# Interface mutations in a minibinder against a rifampin ADP-ribosyltransferase domain-containing protein

The starting design is a 64-residue helical minibinder that rests its second and third helices, and the loop between them, on a bacterial rifampin ADP-ribosyltransferase domain-containing protein. All structures and binding effects described here come from computation, not from experiment.

Target sequence: MSEADPFPQVYLHGTRAELKAGDLITVDYTSNFDDRALSWVYFSAAMHAAKWGSALARGEGAERIYAVVPTGPIEDDPNVTDKKFPGNPTRSYRSRDPLLVVGELTSWEPFSPEEVQRMKDGLAELKRQGKDVIID

Starting design: MTNKEYVEKKISEYVDDPSEEKLKKKALKFVRSIFSFGLKGNTKESAEAILNLVKREIEEERER

Computed backbone of the complex, before any changes:
Amino acid sequence: MSEADPFPQVYLHGTRAELKAGDLITVDYTSNFDDRALSWVYFSAAMHAAKWGSALARGEGAERIYAVVPTGPIEDDPNVTDKKFPGNPTRSYRSRDPLLVVGELTSWEPFSPEEVQRMKDGLAELKRQGKDVIID
Amino acid sequence: MTNKEYVEKKISEYVDDPSEEKLKKKALKFVRSIFSFGLKGNTKESAEAILNLVKREIEEERER
């Protein structure tokens, strides 16, 4: 029998903030580091998606990825769900409730500067076309 | 001992009633999922924060 597991899953949150185990990532905290809407905290099950979070985060700090546990209900992130690909292919989520930091990942490879620039160029193109709608 | 082993030991002590064997297995699975990541600064403070989180989840399950 596949029971519903009452324990939360561990997810990833990419940022530039310096955090430690036991800290909470709240909606108010994310307004300082994330250009997305201020009503939610965002996280992912996929390392690839978390790396975009750290690469695109505002601020001058080093890119960091934290293992996090949500403290309340979660939902799929509608801003990265592609209607041409049903489901949640990037394994990306959001919550109105804080994320609990359980630790910072020790080793991972950030995107190259060329990859980051391609993403930024693509986002700028969507904005120029008026296709950068944010669902909050 | 490693911080993972420490937390696992403490959780096994925290849920030691035979009637709660399923709860203990779920809690230990959660601990293992947390420690499946290589975590920076693997300190006693971080282990205690993780332990407190798991205990809170156990108490919530006990209330269900």
């Amino acid at each position: 029998m596949s029971e519903a597991d009452p324990f939360p899953q561990v997810y990833l949150h990419g940022t530039r903030a310096e955090l430690k185990a036991g800290d909470l990532i709240t909606v108010d905290y994310t307004s300082n580091f994330d250009d997305r809407a201020l009503s939610w905290v965002y996280f992912s099950a996929a390392m690839h998606a978390a790396k975009w979070g750290s690469a695109l985060a505002r601020g001058e700090g080093a890119e960091r990825i934290y293992a996090v546990v949500p403290t309340g209900p979660i939902e799929d992130d509608p801003n990265v769900t592609d209607k041409k690909f049903p489901g949640n292919p990037t394994r990306s989520y959001r919550s109105r409730d804080p994320l609990l930091v359980v630790g910072e990942l020790t080793s991972w490879e950030p995107f190259s500067p060329e990859e980051v620039q391609r993403m930024k160029d693509g986002l700028a193109e969507l904005k120029r076309q008026g296709k950068d709608v944010i669902i909050d | 001992m490693t911080n993972k082993e420490y937390v696992e030991k403490k959780i096994s002590e925290y849920v030691d009633d035979p009637s709660e064997e399923k709860l203990k297995k779920k809690a230990l699975k959660f601990v293992r999922s947390i420690f499946s990541f290589g975590l920076k600064g693997n300190t006693k403070e971080s282990a205690e924060a993780i332990l407190n989180l798991v205990k809170r989840e156990i108490e919530e399950e006990r209330e269900r």

At one end of the interface, binder residues L23, K26, A27, F30, E57 and I58 surround F7 in the target's N-terminal loop, while binder K22 and K26 form salt bridges with target E3. In the middle, binder I34, F37 and L53 cover a hydrophobic surface that includes target V10, A67, V69, L100 and V102. At the other end, binder G38, L39 and K40 run alongside target G103 to T106.

Each mutant is made from the best design so far and compared with it. Mutations always refer to the binder.

## Helix 2 and the start of the connecting loop

L23D+L39M alters both ends of the interface: L23 in helix 2 lies against target F7, and L39 in the loop against target G103. Predicted affinity decreases sharply, and the mutant cannot be placed reliably on the target. A carboxylate beside an aromatic ring is a plausible cause, although its effect cannot be separated from that of the methionine.

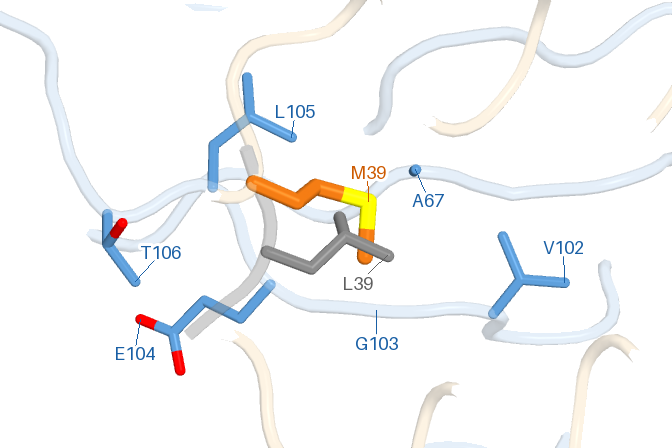
L39M near target V102 to T106, with the old side chain in gray, the new one in orange and target residues in blue. Here and below, any dashes link polar atoms that lie close in one sampled model; the discussion ignores those that don't recur across predictions.

G38L adds a side chain at the end of helix 2, where the glycine backbone hydrogen bonds to target T106. Predicted affinity is essentially unchanged, so the starting design is retained. Leucine keeps the same hydrogen bonds, which require no side chain. Elsewhere, binder I50 gains contact with target V102 and binder K22 loses its salt bridge to target E3, changes that may offset each other.

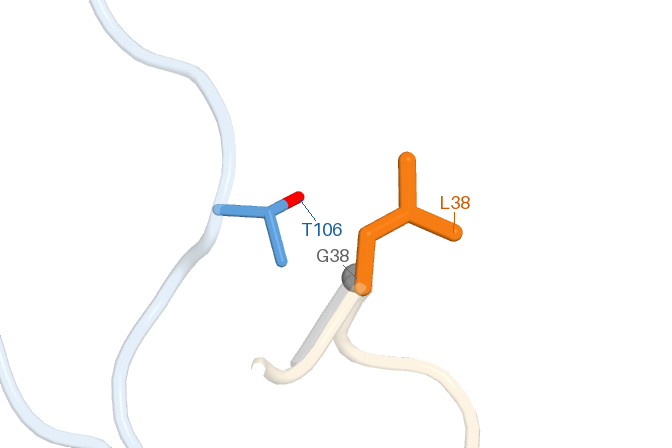
G38L beside target T106.

In F37A+K40R, alanine replaces a ring that touches target V10, L12, A67 and L105. Arginine replaces a lysine that forms a salt bridge and a backbone hydrogen bond with target E104, and lies near target T106 and R64. The pair is predicted to weaken binding greatly, and no dependable complex emerges. Alanine probably leaves the hydrophobic patch uncovered, while arginine preserves the like charge near target R64.

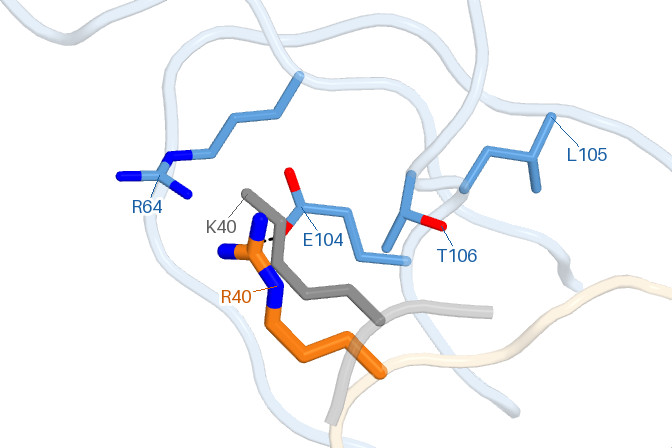
K40R with target R64, E104, L105 and T106.

K40D alone reverses the charge of the lysine paired with target E104. This mutant is expected to be a weaker binder, and its position on the target is uncertain. The likely reason is that attraction to the glutamate turns into repulsion, outweighing any benefit from removing a positive charge near target R64.

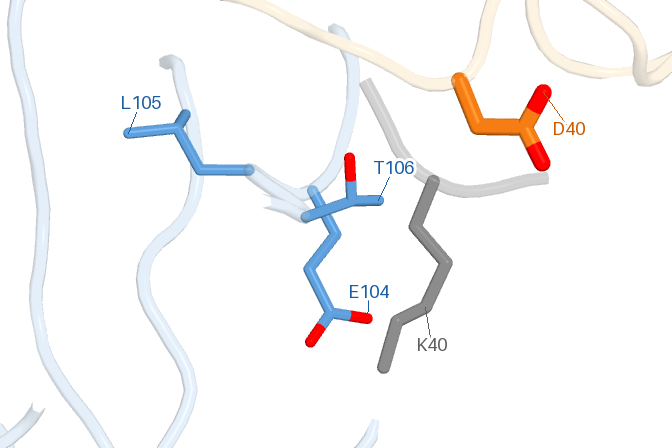
K40D next to target E104, L105 and T106.

K26Y+F37I+K40S changes three contact points. K26 pairs with target E3 and lies on target P6 and F7, F37 covers the patch around target V10, and K40 pairs with target E104. Predicted affinity increases, and this mutant becomes the best design so far.

The tyrosine lies along target A4 to F7 and hydrogen bonds to the backbone of target E3, while binder K29 gains a salt bridge with target D5. The isoleucine still reaches target V10, A67 and L105, and the serine only grazes the surface. Broader contact with the N-terminal loop may help, but no single mutation can be credited. The salt bridges of the two replaced lysines are evidently dispensable in this combination.

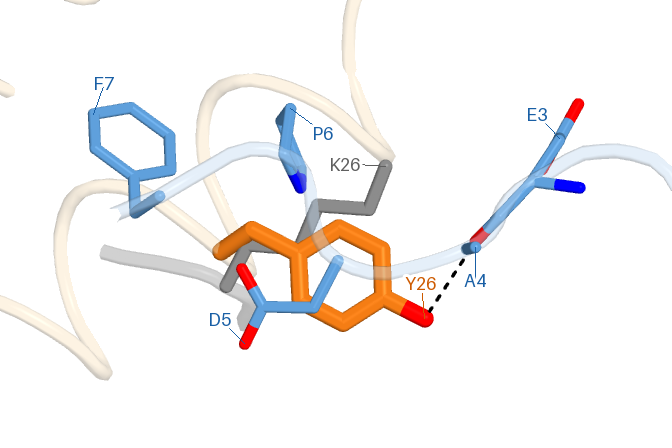
K26Y along target E3 to F7.

Y26M+S33L replaces that tyrosine, which spans target E3 to F7, and enlarges a serine that just reaches target V10. A large decrease in predicted affinity follows, with no well-defined binding mode. Methionine lacks the tyrosine's hydrogen bond donor, and leucine may crowd target V10; either could be responsible.

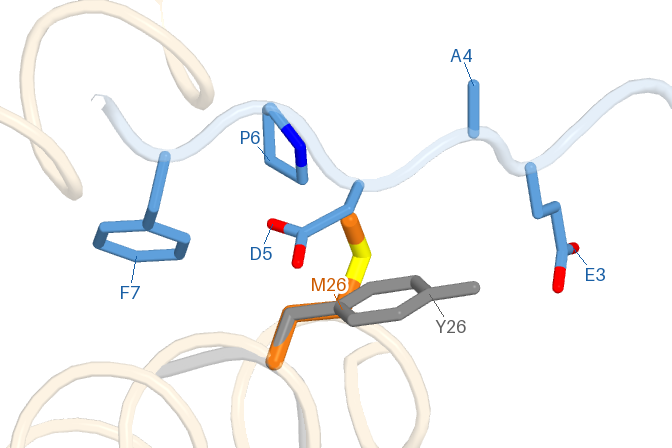
Y26M laid onto the earlier design's pose, with target E3 to F7.

G38L is now made in the triple mutant, where the glycine has only glancing contact with target E104, L105 and T106. Here it is predicted to strengthen binding and is carried forward. Leucine settles against target G103, while binder L39 leaves that residue and binder I37 loses contact with target A67. The helix end apparently sits differently in this background, giving the added side chain a surface to cover. A mutation that is neutral in one design can thus be useful in another.

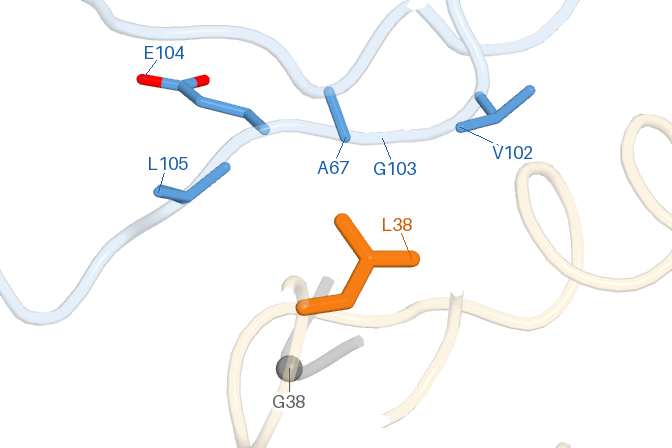
G38L with target A67 and V102 to L105.

## Helices 2 and 3 over the target's strands

L38I+A49F+V54M puts a β-branched residue in place of the leucine on target G103. It also enlarges two residues of helix 3: A49, which touches target A21, and V54, at the edge of target F7. The mutant is expected to be a much weaker binder and has no trustworthy placement. Phenylalanine may not fit where alanine does, although the other two mutations could also disturb the fit.

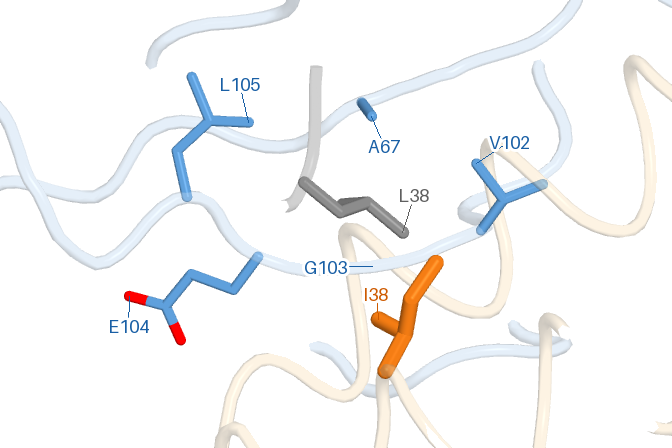
L38I overlaid on the earlier design's pose, near target A67 and V102 to L105.

I37F+A49Y restores the original ring where isoleucine contacts target V10 and L105, and puts tyrosine in place of the alanine facing target A21. Predicted affinity decreases steeply, leaving the complex poorly defined. Phenylalanine at position 37 is accommodated in the starting design, and both mutants with an aromatic residue at 49 fare badly. Crowding at 49 is therefore the simplest inference, though neither mutant isolates it.

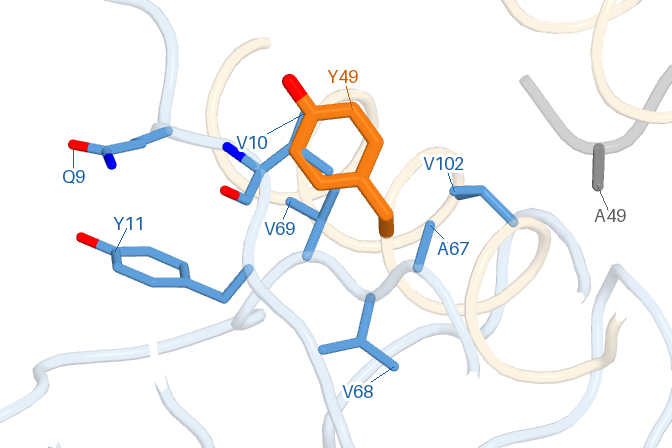
A49Y laid onto the earlier design's pose, with target Q9 to Y11, A67 to V69 and V102.

E45K reverses the charge of a helix 3 residue that only brushes target A21. It is predicted to weaken binding severely, and no reliable arrangement is found. So slight a contact does not explain the result. Longer-range electrostatics, within the binder or with target K20, may be involved.

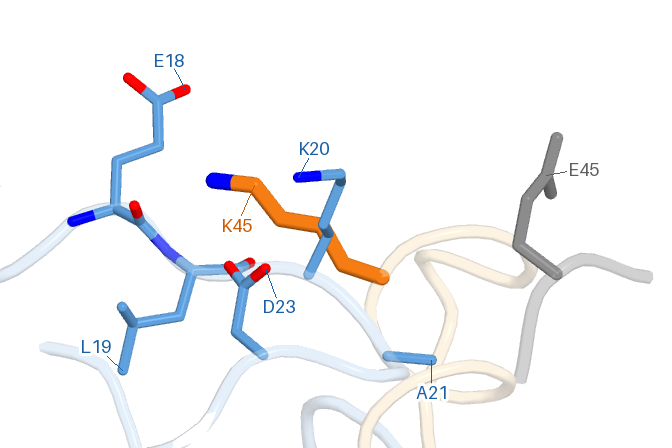
E45K superposed on the earlier design's pose, with target E18 to A21 and D23.

I34V+I50V trims one carbon from each of two central residues; both touch target V102, and I34 also touches target V10. The mutant is expected to be a stronger binder, and both valines are kept. Binder V50 stays on target V102, whereas binder V34 makes only light contact.

New hydrogen bonds join binder S40 and the backbone of binder G41 to target T106, and binder S46 to the backbone of target V102. Meanwhile, binder K29 loses its salt bridge to target D5, and binder I58 draws back from target F7. The smaller side chains may let the loop end of the binder settle closer to the target.

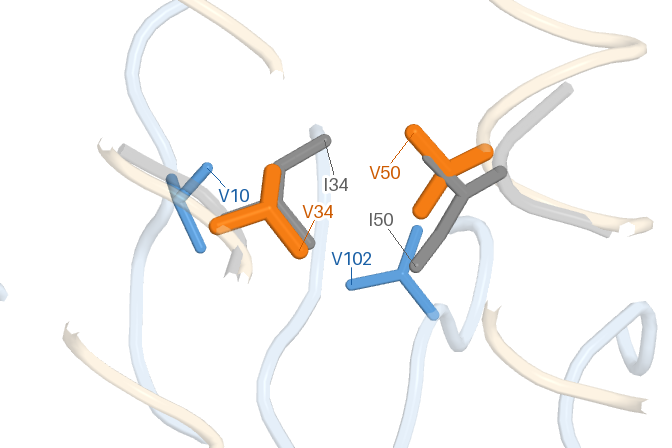
I34V+I50V with target V10 and V102.

## The surroundings of target F7 and T106

Y26K+G41D returns lysine to the position where tyrosine lies along target E3 to F7, and adds a side chain to the loop glycine whose backbone bonds to target T106. Predicted affinity increases, making this the best design so far.

The aspartate fits against target E104, L105 and T106, and hydrogen bonds to both the backbone and the side chain of that threonine. The lysine bonds to the backbone of target E3 and A4, and binder L38 gains contact with target V102. The aspartate plausibly anchors the loop while lysine suits the target's acidic N terminus, but their contributions are not separated.

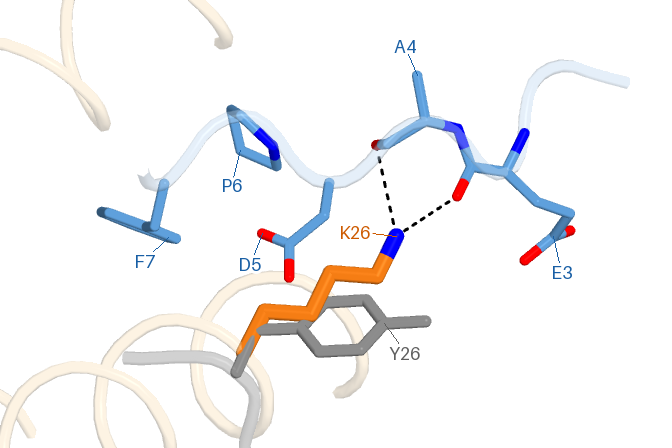
Y26K along target E3 to F7.

F30V+D41N shrinks the ring that lies among target F7, P8 and V69, and neutralizes the aspartate bonded to target T106. Together they are predicted to weaken binding greatly, with no credible bound position. Valine is probably too short to bridge the target's loop and strand, and asparagine may accept the hydrogen bonds less well.

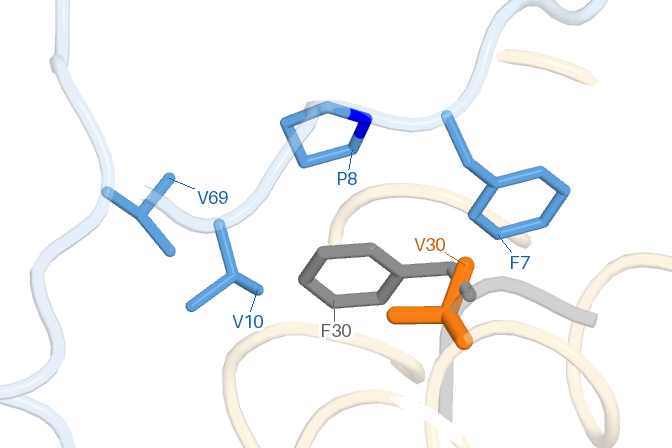
F30V among target F7, P8, V10 and V69.

F30M changes only that ring, offering target F7, P8 and V69 a flexible hydrophobic chain instead. Predicted affinity decreases sharply, and the binding mode becomes uncertain. This single mutation suggests that hydrophobicity alone is insufficient here, and that the site favors the flat, rigid shape of phenylalanine.

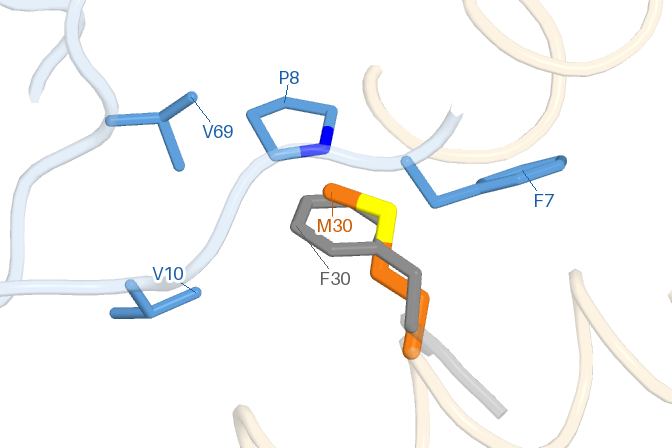
F30M with target F7, P8, V10 and V69.

F30L+I37K places leucine in the same site beside target F7, and lysine where isoleucine touches target V10 and L105. The result is expected to be a far weaker binder, and it cannot be positioned with any certainty. Loss of the ring fits the other results at position 30, and a charge on the hydrophobic patch may add to the cost.

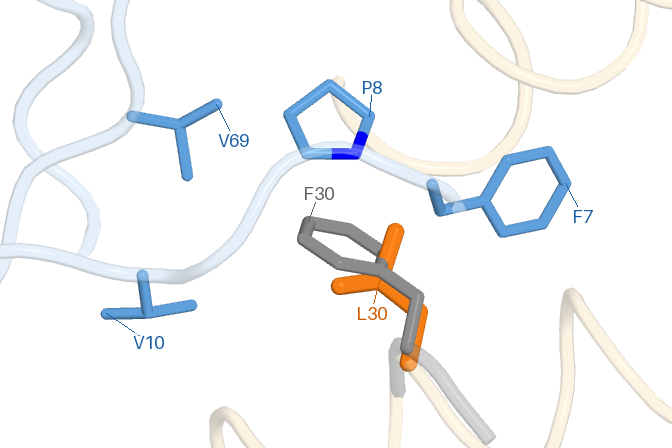
F30L facing target F7, P8, V10 and V69.

## Helix 3 and the connecting loop

I37K+S46A+E57L replaces the isoleucine on target V10 and L105, the serine bonded to the backbone of target V102, and a glutamate resting on target F7. A large decrease in predicted affinity results.

The leucine touches target F7 and P8, but the lysine keeps only target V10 and the alanine cannot make the serine's hydrogen bond. Binder K26 also loses its contacts with target E3 and D5, and binder L38 exchanges target V102 for L105. The lost hydrogen bonds and the charge at position 37 probably outweigh any added hydrophobic contact.

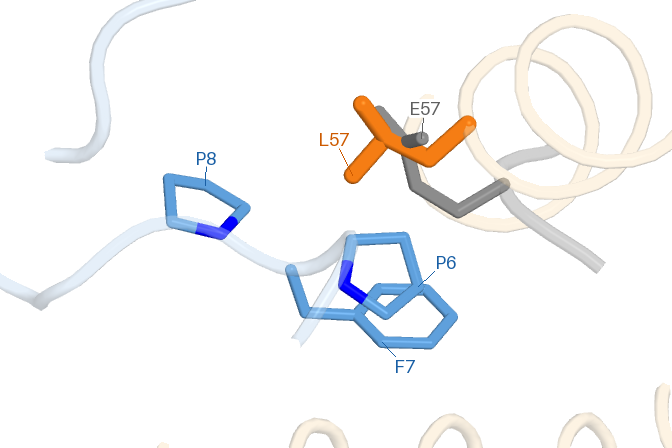
E57L beside target P6, F7 and P8.

D41L+E45N removes two negative charges: the aspartate that lies along target E104 to T106, and the glutamate that skims target A21. The pair is predicted to weaken binding substantially, and the binder shifts on the target.

The leucine contacts only target L105, and the asparagine sits at the fringe of target V102 and G103. Binder N42 and T43 pick up target T106 and E104, respectively, but at the far end binder L23 leaves target F7 and binder K26 leaves target E3 and D5. The shift is consistent with an anchoring role for the aspartate, although position 45 is also sensitive to mutation.

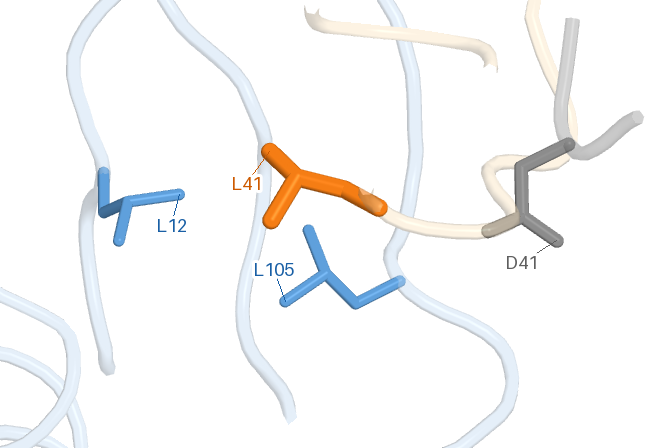
D41L with the old binder laid onto the new pose, near target L12 and L105.

A49S+E57D+I58N makes helix 3 more polar. A49 lies loosely against target A21, G22, L100 and V101, while E57 contacts target F7 and I58 just reaches it. Predicted affinity decreases greatly, and no convincing complex is obtained. Shortening residue 57 and making 58 polar may open the enclosure around target F7. Helix 3 may also be less stable, since all three new residues favor helices less than those they replace.

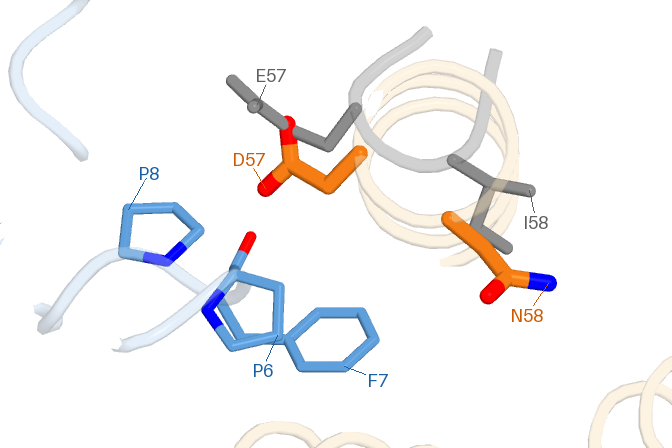
E57D+I58N near target P6, F7 and P8.

## The complete interface

The best design overall is the one reached with Y26K+G41D. It differs from the start by I34V+F37I+G38L+K40S+G41D+I50V, with position 26 back to lysine. It is expected to be a much stronger binder than the starting design, and its interface is modelled with confidence.

Final design: MTNKEYVEKKISEYVDDPSEEKLKKKALKFVRSVFSILLSDNTKESAEAVLNLVKREIEEERER

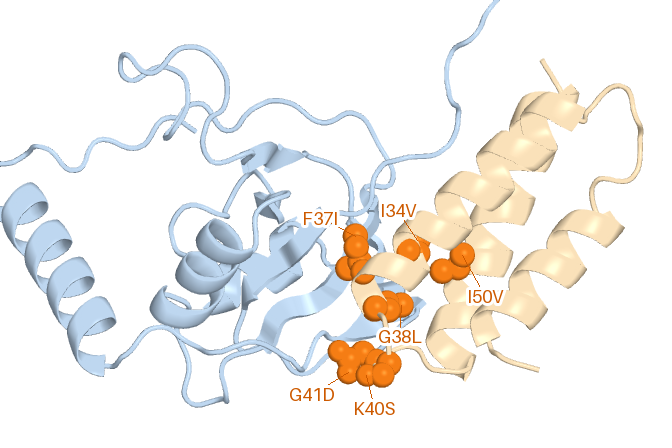
The whole final complex, with the target in pale blue, the binder in pale orange and the side chains that differ from the start as orange spheres.

The predictions favor a binder that encloses target F7, using phenylalanine at position 30 supported by binder L23, A27, V54 and E57. At position 26 they favor a long hydrogen bond donor, lysine or tyrosine, that reaches the backbone of the target's N-terminal loop. Over the central hydrophobic surface they favor aliphatic side chains of moderate size, as in binder V34, I37, L38, V50 and L53. At the other end, short polar residues supply hydrogen bonds: binder D41 to target T106, and binder S46 to the backbone of target V102.

Single mutations argue against methionine at 30, lysine at 45 and aspartate at 40, even though the best design has an aspartate just one position further on. Combined mutations, whose evidence is less direct, also disfavor valine or leucine at 30, aromatic residues at 49, alanine or lysine at 37, replacement of binder D41, and short polar side chains around target F7.